The target is a DUF2521 family protein from Sporolactobacillus: MGIVMDFQERQRHKQLDFERRALQDLSFEKIEKAIHRSFDLFIPAIPSGGGIALEMCAEYALEAFLLGSSMSRFGFYGENRETAYERCEASFARLLDDFCDFWQFWMPEDTRLSDLRQSCERYLREWWTDGFETSLKRWKLKLR

The starting binder is a nanobody, numbered sequentially along its chain: EVQLVESGGGLVQAGGSLRLSCVASGITLSNGYSAWYRQPPGNERDWVATIGRRRAFYADSVKGRFTVSRDNAKNTLYLQMNSLEPEDTATYYCWDKNARIWGQGTLVTVSS

Predicted complex (target, then binder):
């Protein structure tokens, strides 16, 4: 474990500080509603104490929101949302895989993993879309 | 038979560090999800950290201070605990999702 890991830890801490500030703009009430829309059937498998589901879902909501926000400039220059999404499809897939791993740990063995993945994708796409549209609106206001 | 054996617990001063080990026999840890839980005195067992197929996940109370890892060659799960606080005092348990078994636990006591 050398200098490379120390550098990566420092960069991670800077990124976490940035993400924490952006998360302060997200409403936990909004996140809780989104959790119920997508994960109502899966929530009972996660212990309610300690806020495990809320904390992890908030972290992934922020990641998805920022990914969508990062694509908004392409929307400002004329691409529709679906075309802009295709630019980050690989990054989104990695985020989705990681989020599915979190949920799968808690799930009973008889859980239909395709249903879980669909719920995870729906949840992340909602936040991606919100990030894209919110930032696109800001782009348009700056150039009025 | 299938068994998980924790070790490395003990008494440590606040701010100190410990590394816990969980040696598995009868199963292969690299095939699934393994986790650390802890049970504070008089309380229920709480999730601490999980190592999955691609990455690790942590309870908010231990993020940045604890690191879970797995040595596949030794079939051993580790928990590196740094910056220990009195609230970390608990019996720590290893859990494997595939085998759905617990170890016997190892006691960690953090004094102020």
């Amino acid at each position: 474990m050398g200098i490379v890991m120390d550098f990566q830890e420092r960069q991670r801490h800077k990124q976490l500080d940035f993400e924490r500030r952006a998360l302060q703009d997200l409403s936990f009430e909004k996140i809780e509603k989104a959790i119920h829309r997508s994960f109502d059937l899966f929530i009972p498998a996660i212990p309610s104490g300690g806020g495990i589901a809320l904390e992890m879902c908030a972290e992934y909501a922020l990641e998805a929101f920022l990914l969508g926000s990062s694509m908004s400039r392409f929307g400002f220059y004329g691409e529709n949302r679906e075309t802009a999404y295709e630019r980050c499809e690989a990054s989104f897939a990695r985020l989705l895989d990681d989020f599915c791993d979190f949920w799968q740990f808690w799930m009973p063995e008889d859980t239909r993993l395709s249903d879980l993945r669909q719920s995870c994708e729906r949840y992340l796409r909602e936040w991606w879309t919100d990030g894209f549209e919110t930032s696109l609106k800001r782009w348009k206001l700056k150039l009025r | 038979e299938v068994q998980l054996v924790e070790s490395g617990g003990g008494l440590v001063q606040a701010g100190g560090s410990l590394r816990l080990s969980c040696v598995a026999s009868g199963i292969t840890l690299s095939n699934g999800y393994s986790a650390w839980y802890r049970q504070p005195p008089g309380n229920e067992r709480d999730w601490v950290a999980t190592i999955g197929r691609r990455r690790a996940f942590y309870a908010d109370s231990v993020k940045g201070r604890f690191t879970v890892s797995r040595d596949n060659a030794k079939n051993t799960l580790y928990l590196q605990m740094n910056s220990l606080e009195p609230e970390d005092t608990a019996t720590y348990y290893c859990w494997d999702k595939n085998a759905r078994i617990w170890g016997q636990g190892t006691l960690v006591t953090v004094s102020s």

The site is mostly helical. On the target, acidic D97, D98 and D101 lie near a hydrophobic patch of I52, M56, F102, F105 and W106, followed by a loop carrying M107 and E109. All structures here are models, and every gain or loss in binding is predicted from them, not measured. Each variant is built on and compared with the reference, the best design so far, and its replacements are kept only if it improves on that design.

The first variant is T50I+R55I, both in CDR2. Binder T50 rests against target F105, while R55 forms a salt bridge with target D98 and a hydrogen bond with target Y60. The result is a large predicted loss. No reliable complex emerges, perhaps because isoleucine can supply neither of the arginine's polar interactions.

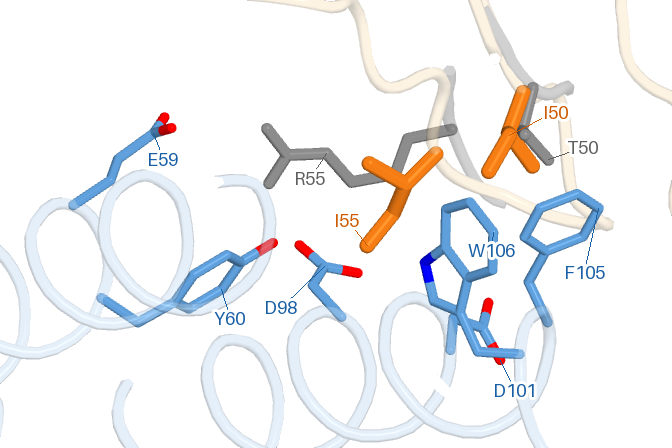
T50I+R55I is overlaid on the reference pose near target Y60, D98 and F105, with old side chains gray, new ones orange and target residues blue. The close-ups each come from a single predicted structure, whose polar contacts are dashed; only those that persist from model to model count as bonds in the text.

Y33F+R53Y alters CDR1 and CDR2. Binder Y33 lies against target F105 and hydrogen-bonds to D101 and Q104, while binder R53 pairs with the same D101 and also bonds to Q104. Predicted binding falls sharply. The placement is uncertain, but removing a hydroxyl and a positive charge together may leave target D101 short of partners.

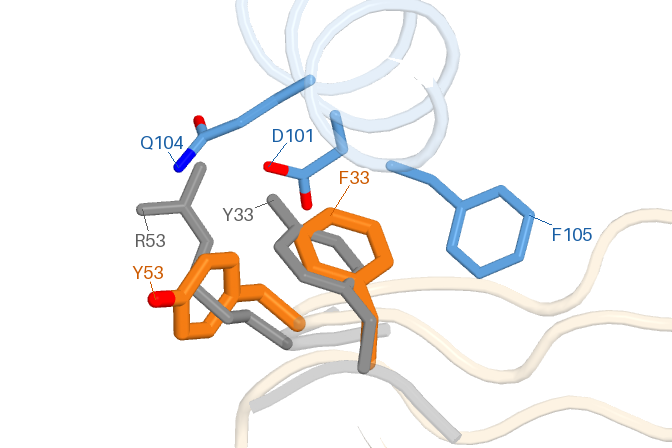
Y33F+R53Y is overlaid on the reference pose beside target D101, Q104 and F105.

R53V+F57D replaces that arginine along with the binder's F57, a CDR2 ring touching target M56, D101 and F102. A large predicted loss follows, with no dependable pose. Aspartate plausibly suits neither the hydrophobic patch nor the nearby acids, and valine cannot form a salt bridge.

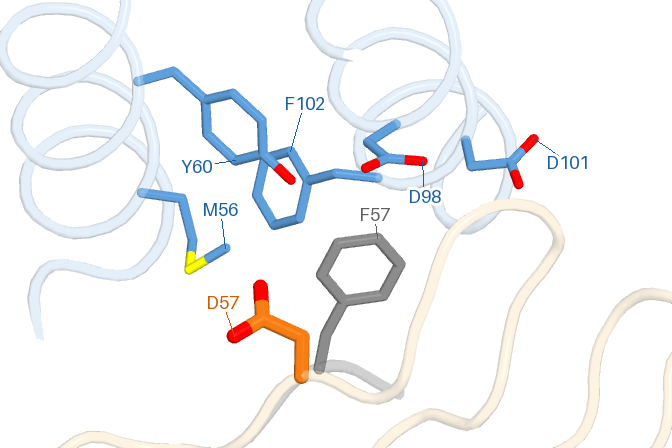
F57D is overlaid on the reference pose among target M56, D101 and F102.

R53K+A99S exchanges the arginine that binds target D101 and Q104, plus a CDR3 alanine with no lasting contact. This is a predicted gain, and it becomes the reference. Binder K53 and R54 each make a backbone hydrogen bond with target D101, while S99 stays clear. Lysine keeps a positive charge near the acids, but the old salt bridge and Q104 bond are gone, so the contacts do not fully explain the gain.

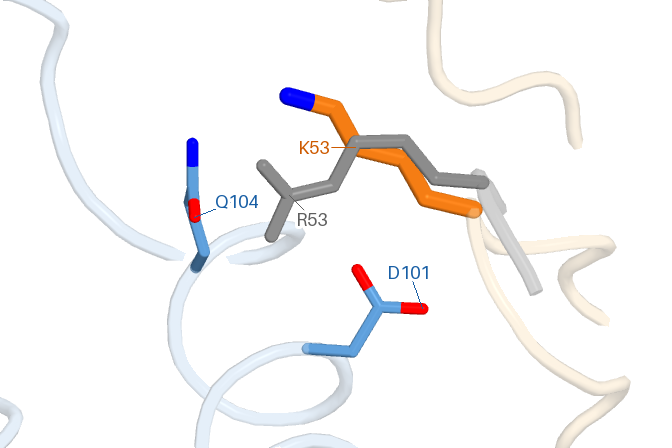
R53K is shown beside target D101 and Q104.

In G52R+R55V, the binder's G52 only grazes target D101, whereas R55 now pairs with target E59 and contacts Y60 and D98. The predicted loss is large, and the model cannot settle on a binding mode. A new arginine evidently does not make up for the one removed, possibly because there is little room where the glycine sits.

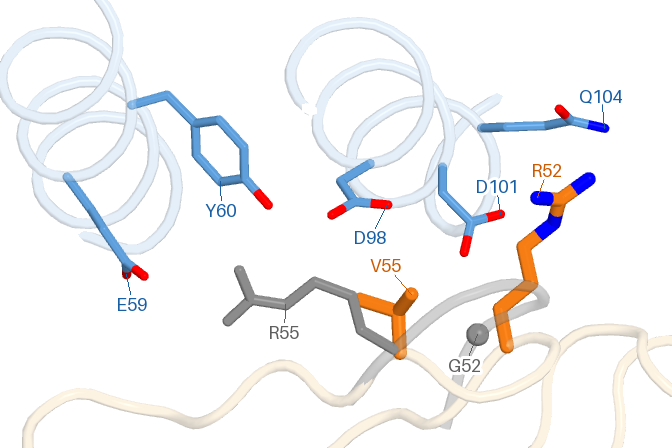
G52R+R55V is overlaid on the reference pose near target E59, Y60, D98 and D101.

T50W+R55N+W95Y changes the same arginine and two binder residues touching target F105, T50 and the CDR3 residue W95. It brings a steep predicted loss, without a trustworthy pose. Tryptophan may crowd the target ring, tyrosine may cover it less well, and asparagine lacks arginine's reach and charge; these effects cannot be separated.

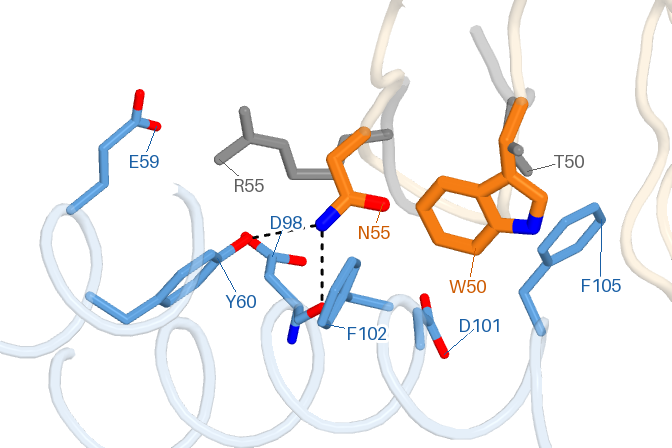
T50W and R55N are shown with target E59, Y60, D98 and F105.

Y33T+T50N+G52Q puts polar side chains at the binder's Y33 and T50, both against target F105, and at G52, which skims target D101. The variant takes a large predicted loss. Binder T33 and N50 still reach target F105, and Q52 bonds to the target backbone at D101 and F102. However, the pose shifts and binder R54 loses its salt bridge to target D97, suggesting that the new bonds come at the expense of the original fit.

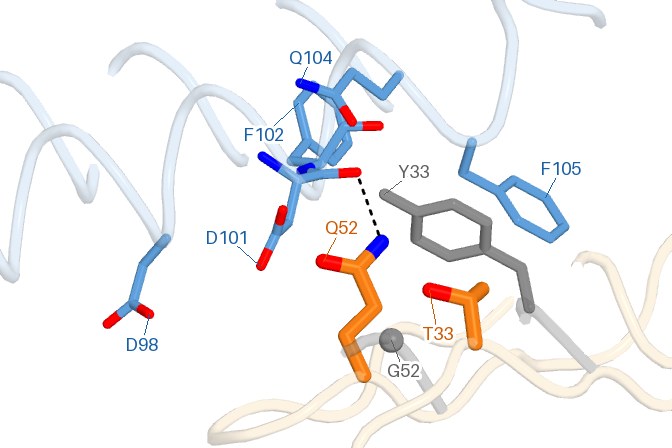
Y33T and G52Q are shown with target D101, F102, Q104 and F105.

Y33L+A56P replaces the binder tyrosine that contacts target D101, Q104 and F105, and a CDR2 alanine that has no regular partner. A predicted gain makes this the reference. Binder L33 touches the same target residues without hydrogen bonds, binder Y37 reaches target F105, and K53 gains a salt bridge to target D101, although R55 loses its bond to target Y60. Leucine may fit more snugly, or P56, which stays off the target, may stiffen the loop.

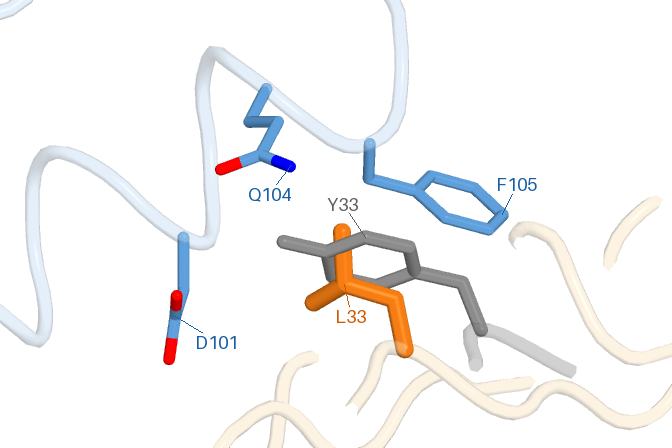
Y33L is shown against target D101, Q104 and F105.

T28S+S34L+R100K combines two CDR1 positions that stay off the target with the binder's R100, a CDR3 residue salt-bridged to target E109. The outcome is a predicted gain, and all three replacements enter the reference. Binder K100 keeps the bridge and also lies against target E109, while binder R54 adds contact with target D98 and F57 with target W106. S28 and L34 remain out of contact, so any contribution from them is presumably indirect.

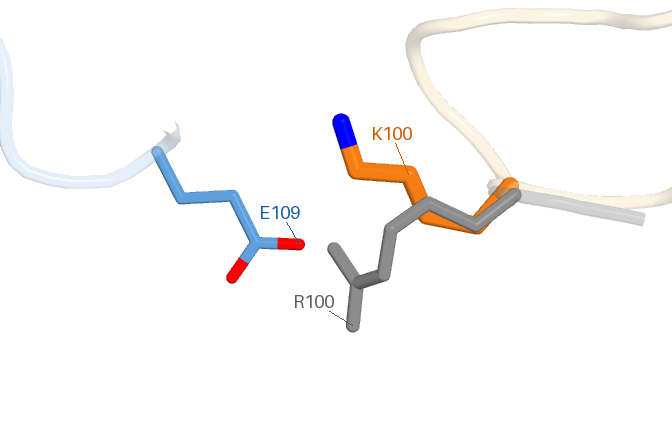
R100K is shown beside target E109.

In A35P+K97R, binder A35 touches target F105, while K97 in CDR3 lies along target Q104 and F105 and bonds to the backbone of F105 and M107. Predicted binding drops steeply, and no convincing pose is found. Proline may distort the nanobody's strand, or arginine's broader tip may not fit where lysine does.

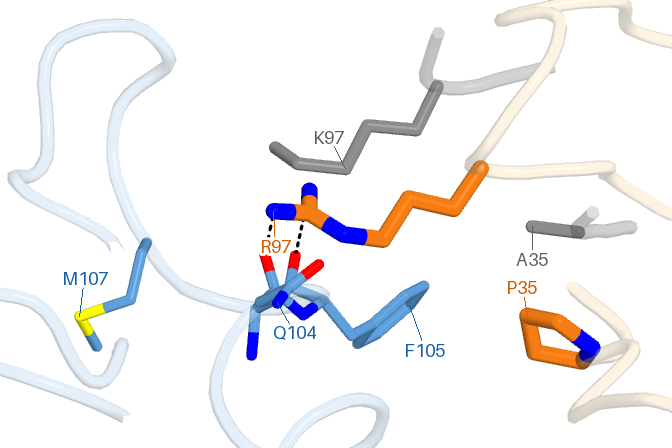
A35P+K97R is shown with target Q104, F105 and M107.

G52Y+R55N changes the binder glycine at the edge of target D101 and the arginine that now bridges target E63 and D98 and leans on Y60. This gives a large predicted loss with an unresolved placement. Added bulk in a tight spot and lost charge beside the acids are both plausible causes.

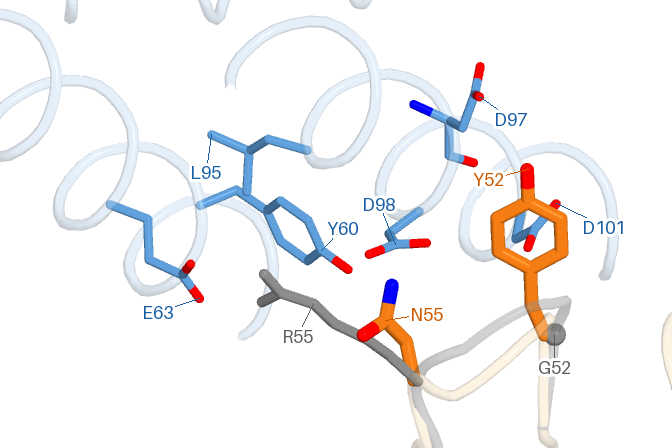
G52Y+R55N is overlaid on the reference pose near target Y60, E63, D98 and D101.

K53L+R55N replaces the binder lysine paired with target D101 and the arginine paired with target E63 and D98. The predicted loss is again large. In a shifted pose, binder L53 meets target D98, N55 hydrogen-bonds to target E63, and R54 trades its bridge with target D97 for one with E63. The positive CDR2 cluster probably helps hold the nanobody in register.

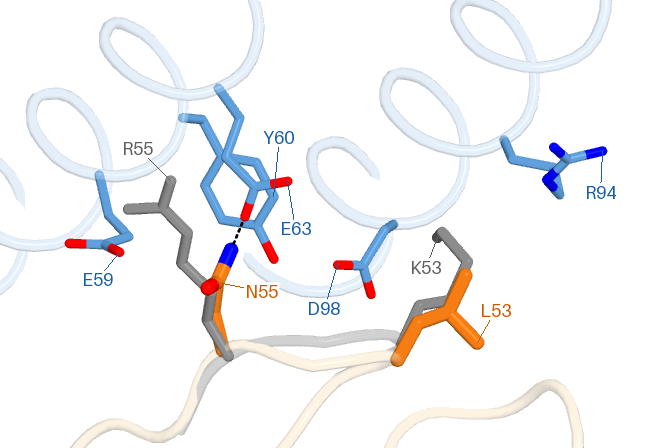
K53L+R55N is shown near target E59, E63 and D98, with the old binder overlaid on the new pose.

G52P+F57L+K97L involves the binder's G52, near target D101; F57, now against target M56, F102, F105 and W106; and K97, bonded to the target backbone. A heavy predicted loss results, with no well-defined complex. Proline restricts the loop, while leucine offers neither a flat ring nor a hydrogen-bonding tip, so any of the three could be responsible.

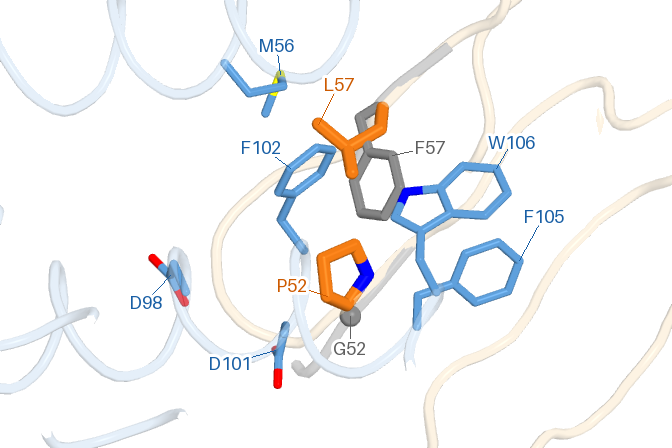
G52P and F57L are overlaid on the reference pose near target M56, D101, F102 and W106.

L33R+K53E+K97Q rearranges charge at binder L33, which covers target D101, Q104 and F105; K53, paired with target D101; and K97, bonded to the target backbone at F105 and M107. The variant suffers a large predicted loss. The pose moves, binder R33 takes over those backbone bonds, and Q97 bonds to the backbone of target W106. Binder E53 loses contact, plausibly repelled by the acids, and binder Y37 and W47 leave target F105.

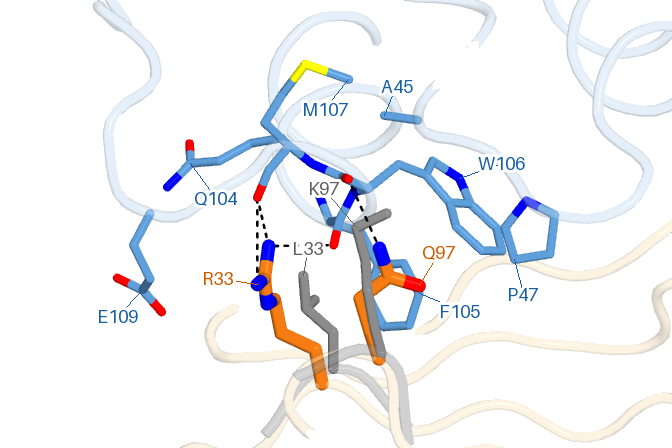
L33R and K97Q are shown near target F105, W106 and M107, with the old binder overlaid on the new pose.

L33G+F57M replaces two hydrophobic binder residues that both touch target F105, with F57 also reaching M56, F102 and W106. The prediction is a large loss, and the pose is unreliable. Glycine likely leaves a gap, and flexible methionine may be a poor stand-in for a rigid ring.

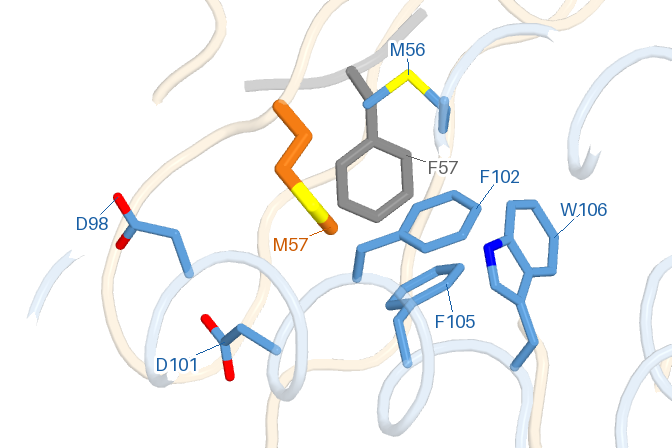
F57M is shown among target M56, F102, F105 and W106.

F57G+W95Y+K97M alters the binder ring in that hydrophobic patch, the tryptophan against target F105 and the lysine bonded to the target backbone. It too is a large predicted loss, with no credible placement. The likely cost is less cover for target F105, together with the missing lysine amine.

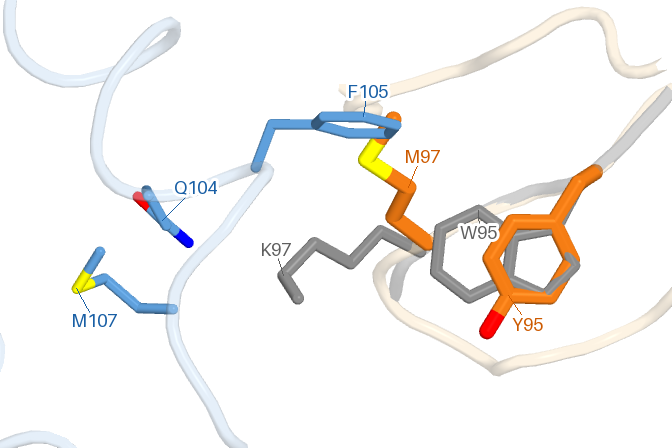
W95Y and K97M are overlaid on the reference pose near target Q104, F105 and M107.

G52A+R54P+F57M changes the binder's G52, beside target D101; R54, which bridges target D97 and D98 and bonds to the backbone of R94; and F57, in the hydrophobic patch. Predicted binding is much weaker. Binder A52 makes no lasting contact, P54 lies against target E59 and Y60, and M57 keeps target M56, F102 and W106 but misses F105. Binder K53 also loses its hold on target D101, suggesting that CDR2 has slipped from its acidic partners.

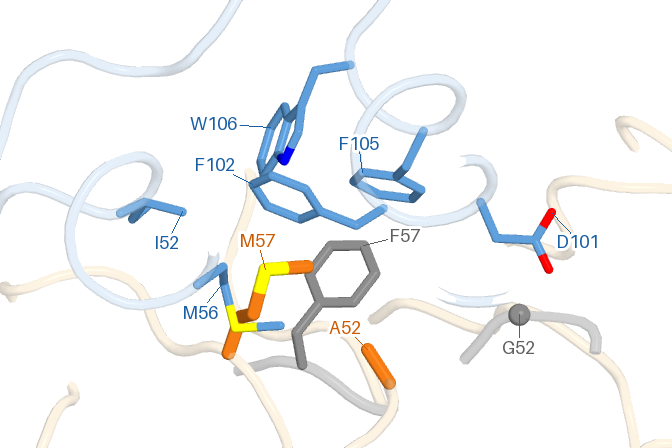
G52A and F57M are shown with target M56, D101, F102, F105 and W106.

The best design overall carries T28S+Y33L+S34L+R53K+A56P+A99S+R100K, a large predicted gain over the start with a confidently modelled interface: EVQLVESGGGLVQAGGSLRLSCVASGISLSNGLLAWYRQPPGNERDWVATIGKRRPFYADSVKGRFTVSRDNAKNTLYLQMNSLEPEDTATYYCWDKNSKIWGQGTLVTVSS

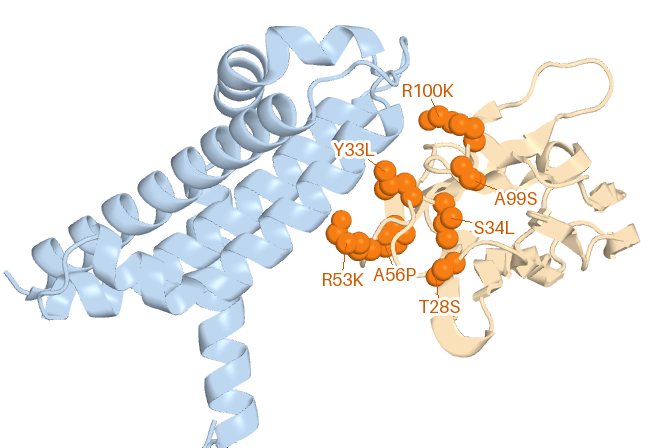
The whole final complex is shown with the target pale blue, the binder pale orange and side chains that differ from the start as orange spheres.

The predictions favor a binder that encloses target F105, here with L33, A35, Y37, W47, T50, F57, W95 and K97. Aromatic side chains suit binder positions 47 and 57, which between them also cover target I52, M56, F102 and W106. They also favor positive charge facing the target's acids: binder K53 at D101, R54 at D97 and D98, R55 at E63 and D98, and K100 at E109. Lysine at binder position 97 supplies hydrogen bonds to the target backbone at F105 and M107.

The predictions argue against neutral or acidic residues at binder positions 53 to 55, anything larger than glycine at 52, loss of the ring at 57, and replacing T50, W95 or K97. Every variant combines replacements, so these preferences are inferences from recurring patterns, and no single replacement is tested alone.